The target was a YHS domain protein from Microbulbifer, possibly a single domain of the full protein. Its binding site comprised the helical residues Y93, A94, K97, S123 and E144 and the loop residues C91, G98 to P102, N119, E148 and E149. All structures were computed, and every effect on binding came from calculation rather than experiment.

Target sequence: MADDSQPKASPVQSAAISSDKNVYSHFFRDALKGADVVAYYSLKPGEKAVKGSASITYEWGDVTWRFATRENRNLFAADPAKYVPAYGGHCAYAMSKGFEAPPRPDSWVIIDGKLYLNNNAKSFEIWERDTAGNISKADEAWMEINSEE

Starting design, a 92-residue minibinder: GPSPADRARLRRIAELREEVIRLARRLYRVVAEKGRKSPEAKRTYARAMAALEEMFSLGADEQVFRLHALIRKMRLSKDPRERERLLRQIQQ

This is the structural model for those sequences.
Amino acid sequence: MADDSQPKASPVQSAAISSDKNVYSHFFRDALKGADVVAYYSLKPGEKAVKGSASITYEWGDVTWRFATRENRNLFAADPAKYVPAYGGHCAYAMSKGFEAPPRPDSWVIIDGKLYLNNNAKSFEIWERDTAGNISKADEAWMEINSEE
Amino acid sequence: GPSPADRARLRRIAELREEVIRLARRLYRVVAEKGRKSPEAKRTYARAMAALEEMFSLGADEQVFRLHALIRKMRLSKDPRERERLLRQIQQ
């Protein structure tokens, strides 16, 4: 058992929704403030984010992703684009206005298989009043940010 | 009236807004003199965005979105007269 090895990074580039550029990071360059990104896809609506372990990590998009289990890490490593949140994990409401703001891991929703995060309950409430419209605006803004030289 | 915590929060927002305006003026000069891709322009822009991020965390959503849109447009504009107009709007 090769416990010290990190799975090889998948060479995934996505310009629209899942991008290895502009991934939000926090203290010590942790994605999603250390929340396990794969775990969200097993949660029921309203459940709190699952905290990842500092000892179960994967480097992707110039940030560290933490996971609660090695199984989740291996799932992420095999297909990061499947799990990376919209807008690199930045607040979806702020992104609908073109602004990159940090997420709060507990402020999340999955729509059509894609994870969206918001900064707080107020941002989430405002955003959800027109999710289709806000997603459309944020998708456009995110594409512009990632295409900017 | 507002609580002591609310007054402190509002004071911090005002301080950050003043800092953003100062950084926008610096960005205007640096873009004109050295170009938007220069290291100083990149650092100045990054500092302005960090200040806006803190303002957003304190609840100043409308101010943040307005200032961000104006500063971004000013930074990216290739028209010096447009950049000057945008700087005036940022300072209002």

At the outset, the binder's L52 and F56 (helix 2) and V64, F65 and H68 (helix 3) surrounded target F99. Binder E53 lay against P102, K37 touched E149, and R72 formed a salt bridge with E144. Each round edited the working design, the best obtained so far.

Round 1 evaluated E18->R, which was predicted to bind about as strongly as the working design. This helix 1 position made no steady target contact with either charge, which probably explained the indifference. The edit was not kept.

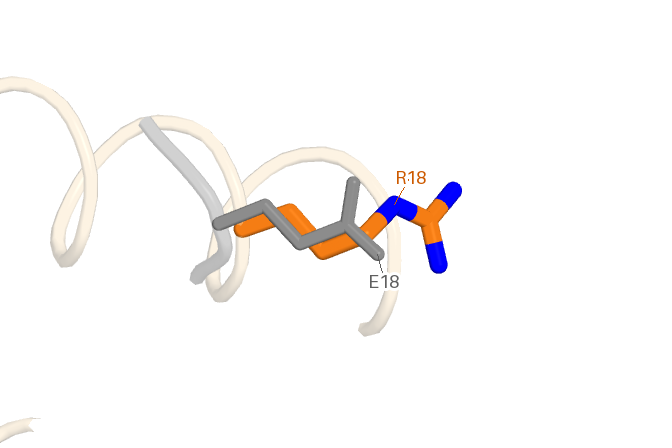
E18->R, with no target residue near enough to draw; close-ups show old side chains in gray, new ones in orange and target residues in blue. Here and below, any dashes link polar atoms that lie close in one sampled model; the description keeps to bonds found in a majority of the models.

In round 2, the prediction for E53->M/L76->V was, in a word, worse. Glutamate had packed against target P102, whereas methionine only grazed F99, E100 and P102. On helix 3, the shorter valine lost leucine's faint contact with target E148. Either loss could have been responsible.

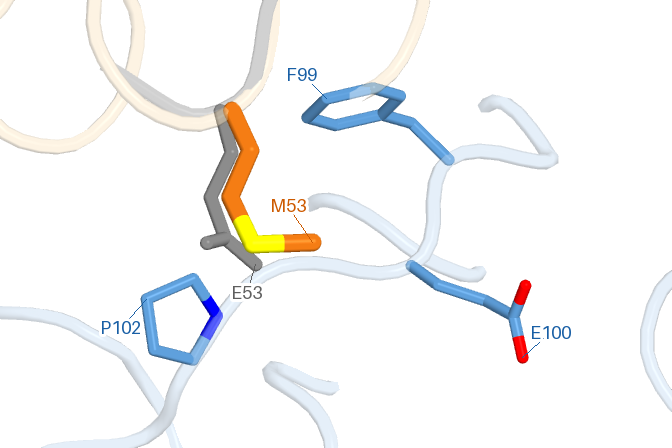
E53->M beside target F99, E100 and P102.

In round 3, F56->A/F65->H was predicted to reduce affinity relative to the working design. F56 had covered target C91, A94, F99, A101 and N119, and F65 had covered Y93, A94, K97 and F99. With both phenyl rings gone, the binder adopted another pose, in which the A56 backbone hydrogen-bonded to Y93 and H65 had no stable partner.

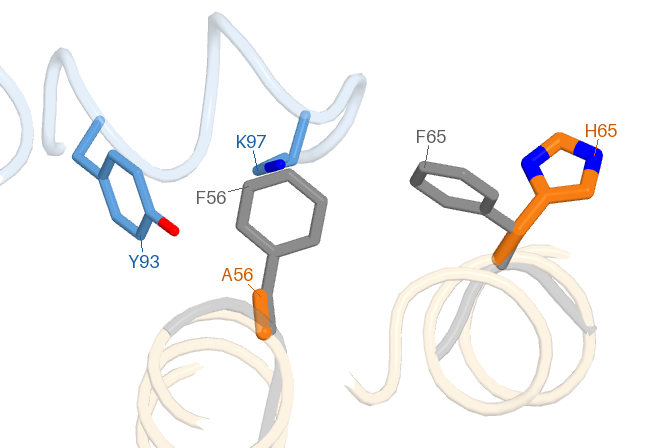
F56->A/F65->H near target Y93 and K97, with the old binder superposed on the new pose.

H68->F, in round 4, appeared to impair modelled binding. Histidine had rested on target F99, and phenylalanine reached both F99 and G98. The added contact did not explain the decline, although a purely nonpolar ring may have been ill suited to lie beside the loop's polar backbone.

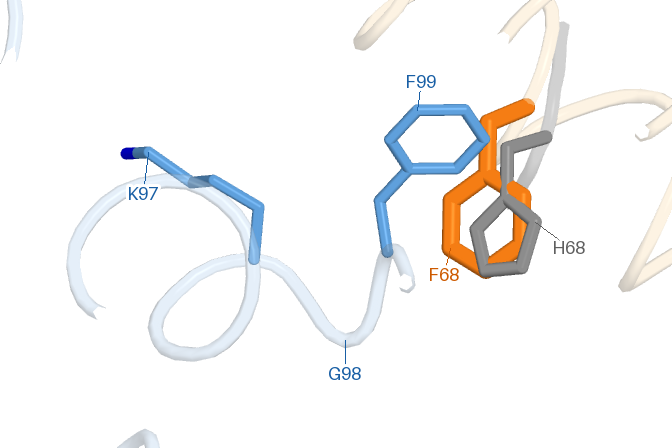
H68->F beside target K97, G98 and F99.

Round 5 tested F56->D, and this binder was predicted to bind far more weakly. No reliable pose emerged. Aspartate put a small, charged group where a ring had covered the largely nonpolar surface around target A94, F99 and A101, and burying a carboxylate there would presumably have been costly.

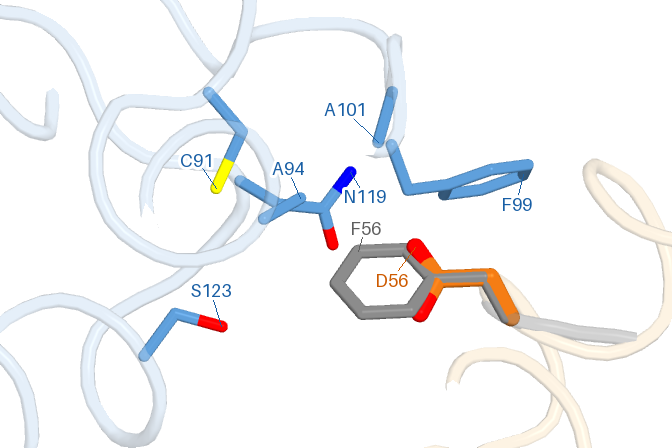
F56->D superposed on the earlier pose, among target C91, A94, F99, A101, N119 and S123.

For V64->I, in round 6, the computed verdict was worse. Both side chains packed against target F99, but the neighbouring binder residue F65 lost its contact with A94. The extra methylene may have nudged that ring out of place.

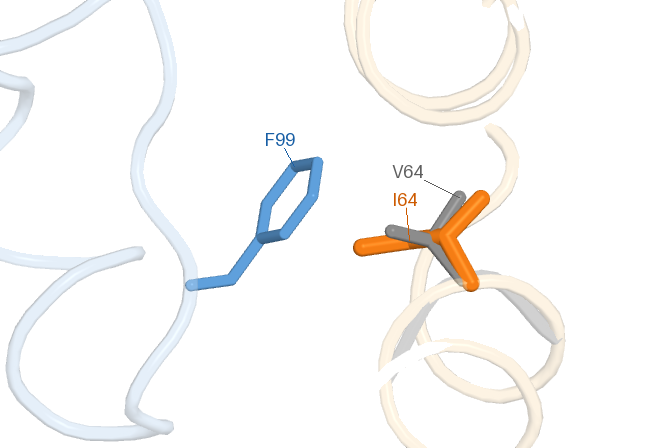
V64->I beside target F99, with the old binder superposed on the new pose.

In round 7, K37->N/F65->I was predicted to reduce affinity sharply. The model could not place the binder with confidence. The edits removed both a loop lysine that touched target E149 and the ring spanning Y93, A94, K97 and F99, so this round could not apportion the loss.

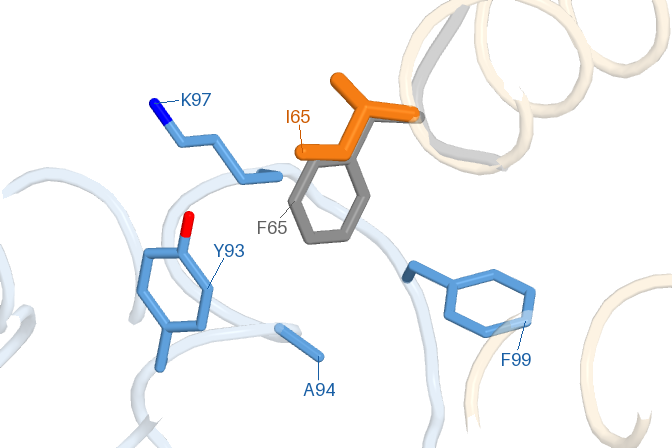
F65->I superposed on the earlier pose, near target Y93, A94, K97 and F99.

K37->I, in round 8, appeared to leave predicted binding essentially unchanged and was not adopted. Isoleucine gave up lysine's contact with target E149. That contact therefore seemed dispensable, which pointed to F65->I as the likelier cause of the preceding loss.

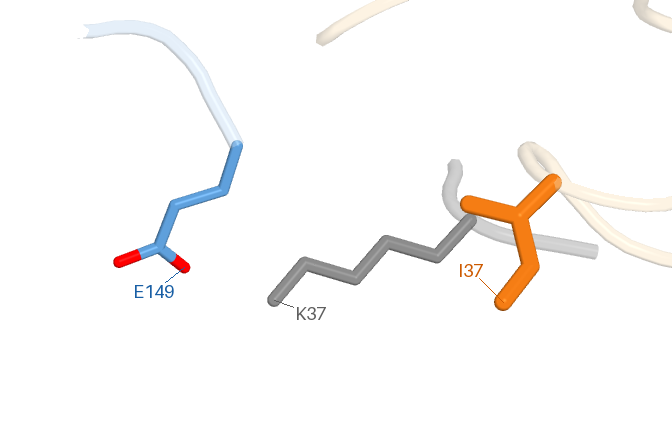
K37->I near target E149.

Round 9 evaluated S57->L, which was predicted to bind more strongly. Serine, on helix 2, had made no lasting contact, whereas leucine reached target P102. A proline ring offers a nonpolar face, and covering it plausibly extended the hydrophobic interface. The edit entered the working design.

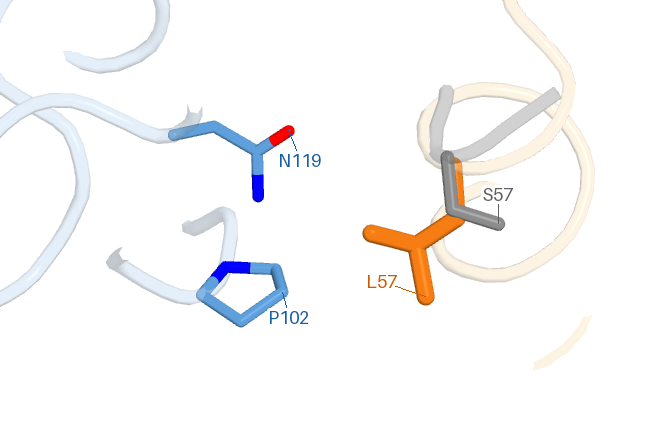
S57->L beside target P102 and N119.

The prediction for E53->V, in round 10, was much worse. Glutamate had lain against target P102, but valine met F99 and N119 in a different pose. The trouble may have been this rearrangement rather than valine's local fit.

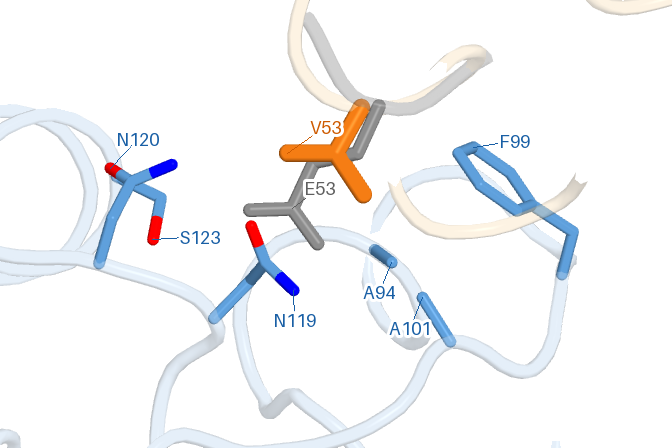
E53->V near target A94, F99, A101, N119, N120 and S123, with the old binder superposed on the new pose.

In round 11, K37->R was predicted to roughly preserve affinity. Lysine only brushed target E149 in the working design, while arginine formed a salt bridge with it. Exposed ion pairs often yield little because water competes for both partners, and lysine was retained.

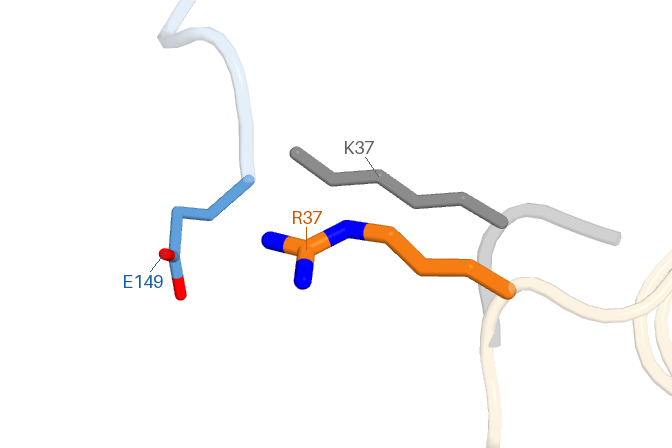
K37->R beside target E149.

M49->R/E53->V, in round 12, appeared to improve computed binding. On helix 2, methionine had scarcely reached target F99, whereas arginine formed a salt bridge with E100. Valine now kept position 53 on P102 and added F99. Since E53->V alone had fared badly on the same background, R49 probably held the binder in a pose where valine fitted. M49->R was never tested alone, and both edits were carried forward.

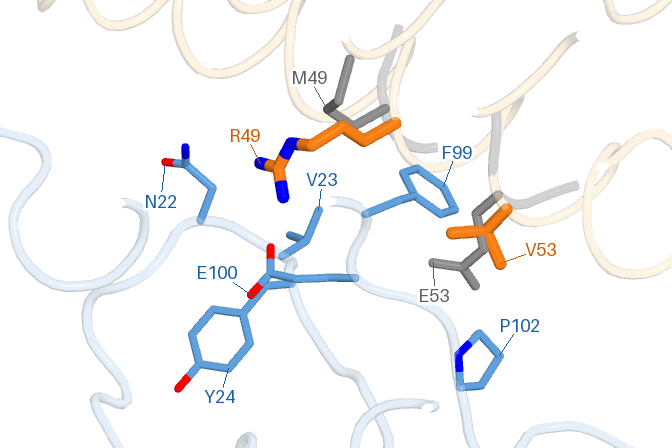
M49->R/E53->V near target N22, V23, Y24, F99, E100 and P102.

Round 13 tested K42->R/F56->L, giving a binder predicted to bind far more weakly. R42, on helix 2, gained only a glancing contact with target E149, where lysine had made no steady one. Leucine kept F99 but lost phenylalanine's contacts with A94, A101 and N119. That shrunken footprint was the likelier cause, although the edits were not separated.

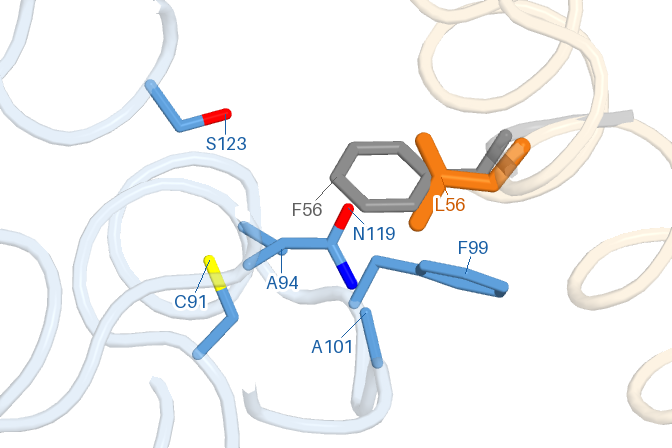
F56->L among target C91, A94, F99, A101, N119 and S123.

In round 14, the computed result for A46->V/L52->N was worse. Position 46, on helix 2, had no steady target contact before or after. Asparagine still touched target F99, and binder H68 gained a hydrogen bond to the G98 backbone. A polar amide was probably a poorer partner than leucine for the F99 ring, though an indirect effect of V46 remained possible.

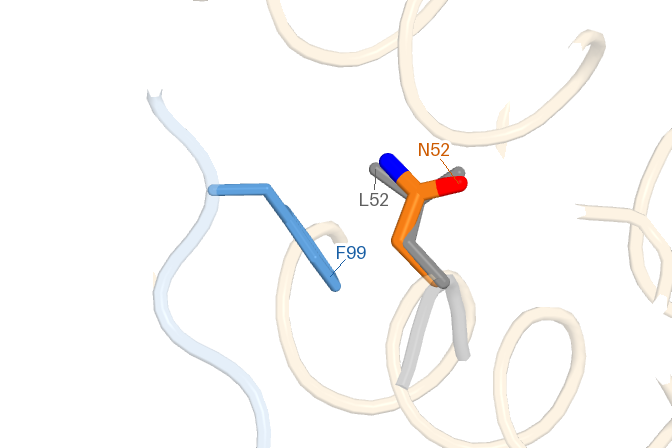
L52->N beside target F99.

In round 15, F65->L was predicted to reduce affinity greatly. Leucine retained target A94, K97 and F99 but no longer reached Y93. Hydrophobicity alone thus seemed insufficient, and the reach and flat face of the ring probably mattered.

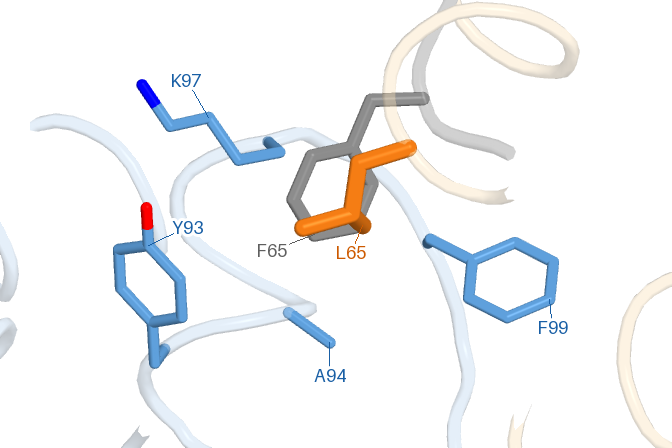
F65->L near target Y93, A94, K97 and F99.

F65->M, in round 16, appeared to impair modelled binding severely. Methionine touched only target K97, giving up Y93, A94 and F99. Like leucine, this flexible chain seemed unable to reproduce the broad packing of an aromatic ring.

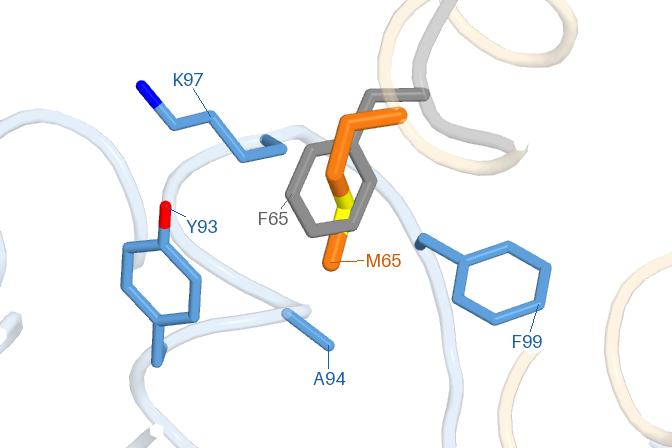
F65->M near target Y93, A94, K97 and F99.

Round 17 evaluated V53->E/L57->Y, which was predicted to bind much more weakly. Glutamate kept valine's contacts with target F99 and P102, while tyrosine left P102 for R104. Losing leucine's cover of the proline may have hurt, as may returning a negative charge near target E100, but neither effect was isolated.

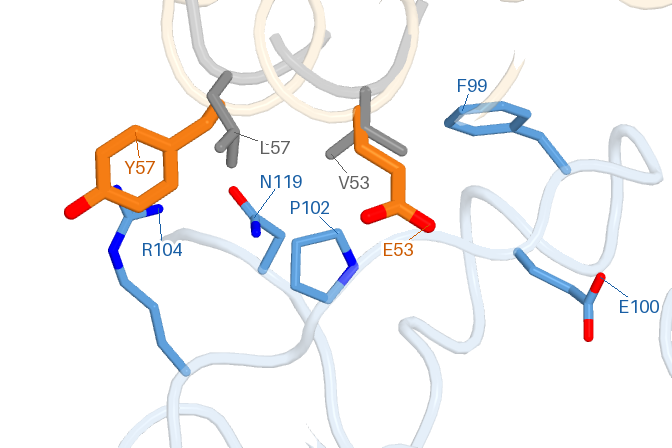
V53->E/L57->Y near target F99, E100, P102, R104 and N119.

In round 18, the prediction for K37->R, now on the design carrying R49 and V53, was neutral. Arginine kept lysine's packing against target E149 and added a salt bridge. As before, this peripheral pairing seemed to contribute little, and the edit was not kept.

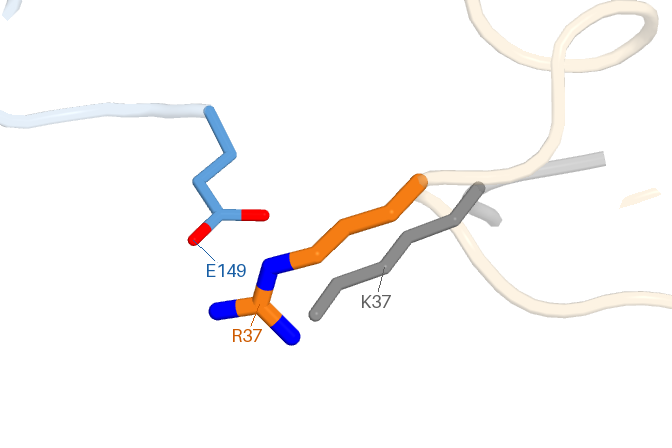
K37->R beside target E149.

The best design overall was that of round 12, carrying M49->R/E53->V/S57->L. It was predicted to bind far better than the starting design, with a confidently modelled interface.

Final design: GPSPADRARLRRIAELREEVIRLARRLYRVVAEKGRKSPEAKRTYARARAALVEMFLLGADEQVFRLHALIRKMRLSKDPRERERLLRQIQQ

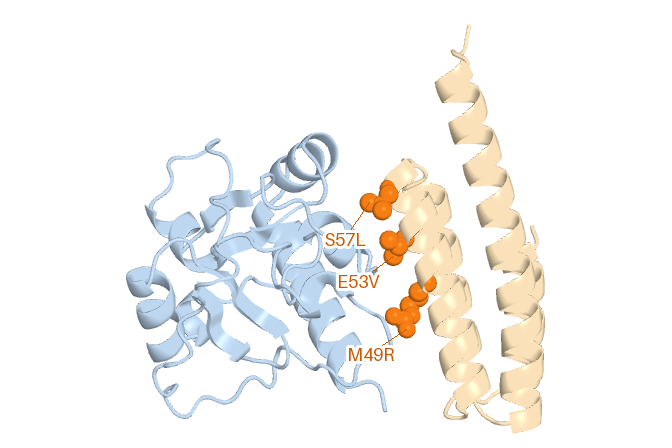
The final complex, with the target in pale blue, the binder in pale orange and side chains that differ from the start as orange spheres.

Taken together, the predictions favored a close-fitting, largely nonpolar enclosure of target F99 by helices 2 and 3. Phenylalanine was preferred at binder position 56, over A94, F99, A101 and N119, and at position 65, over Y93, A94, K97 and F99. Every variant that replaced either ring fared worse. L52, V64 and H68 completed the enclosure. Beside it, the predictions favored leucine at position 57 against target P102, and valine at 53 together with arginine at 49, which paired with E100.

At the edge, binder R36, R72 and R75 formed salt bridges with target E148 or E149, and L76 packed against E148, but none was tested alone. Position 37 tolerated lysine, arginine or isoleucine. The predictions argued against smaller or charged replacements for the two phenylalanines, isoleucine at 64, phenylalanine at 68 and valine at 53 without R49, and, less certainly, against a polar residue at 52 or tyrosine at 57.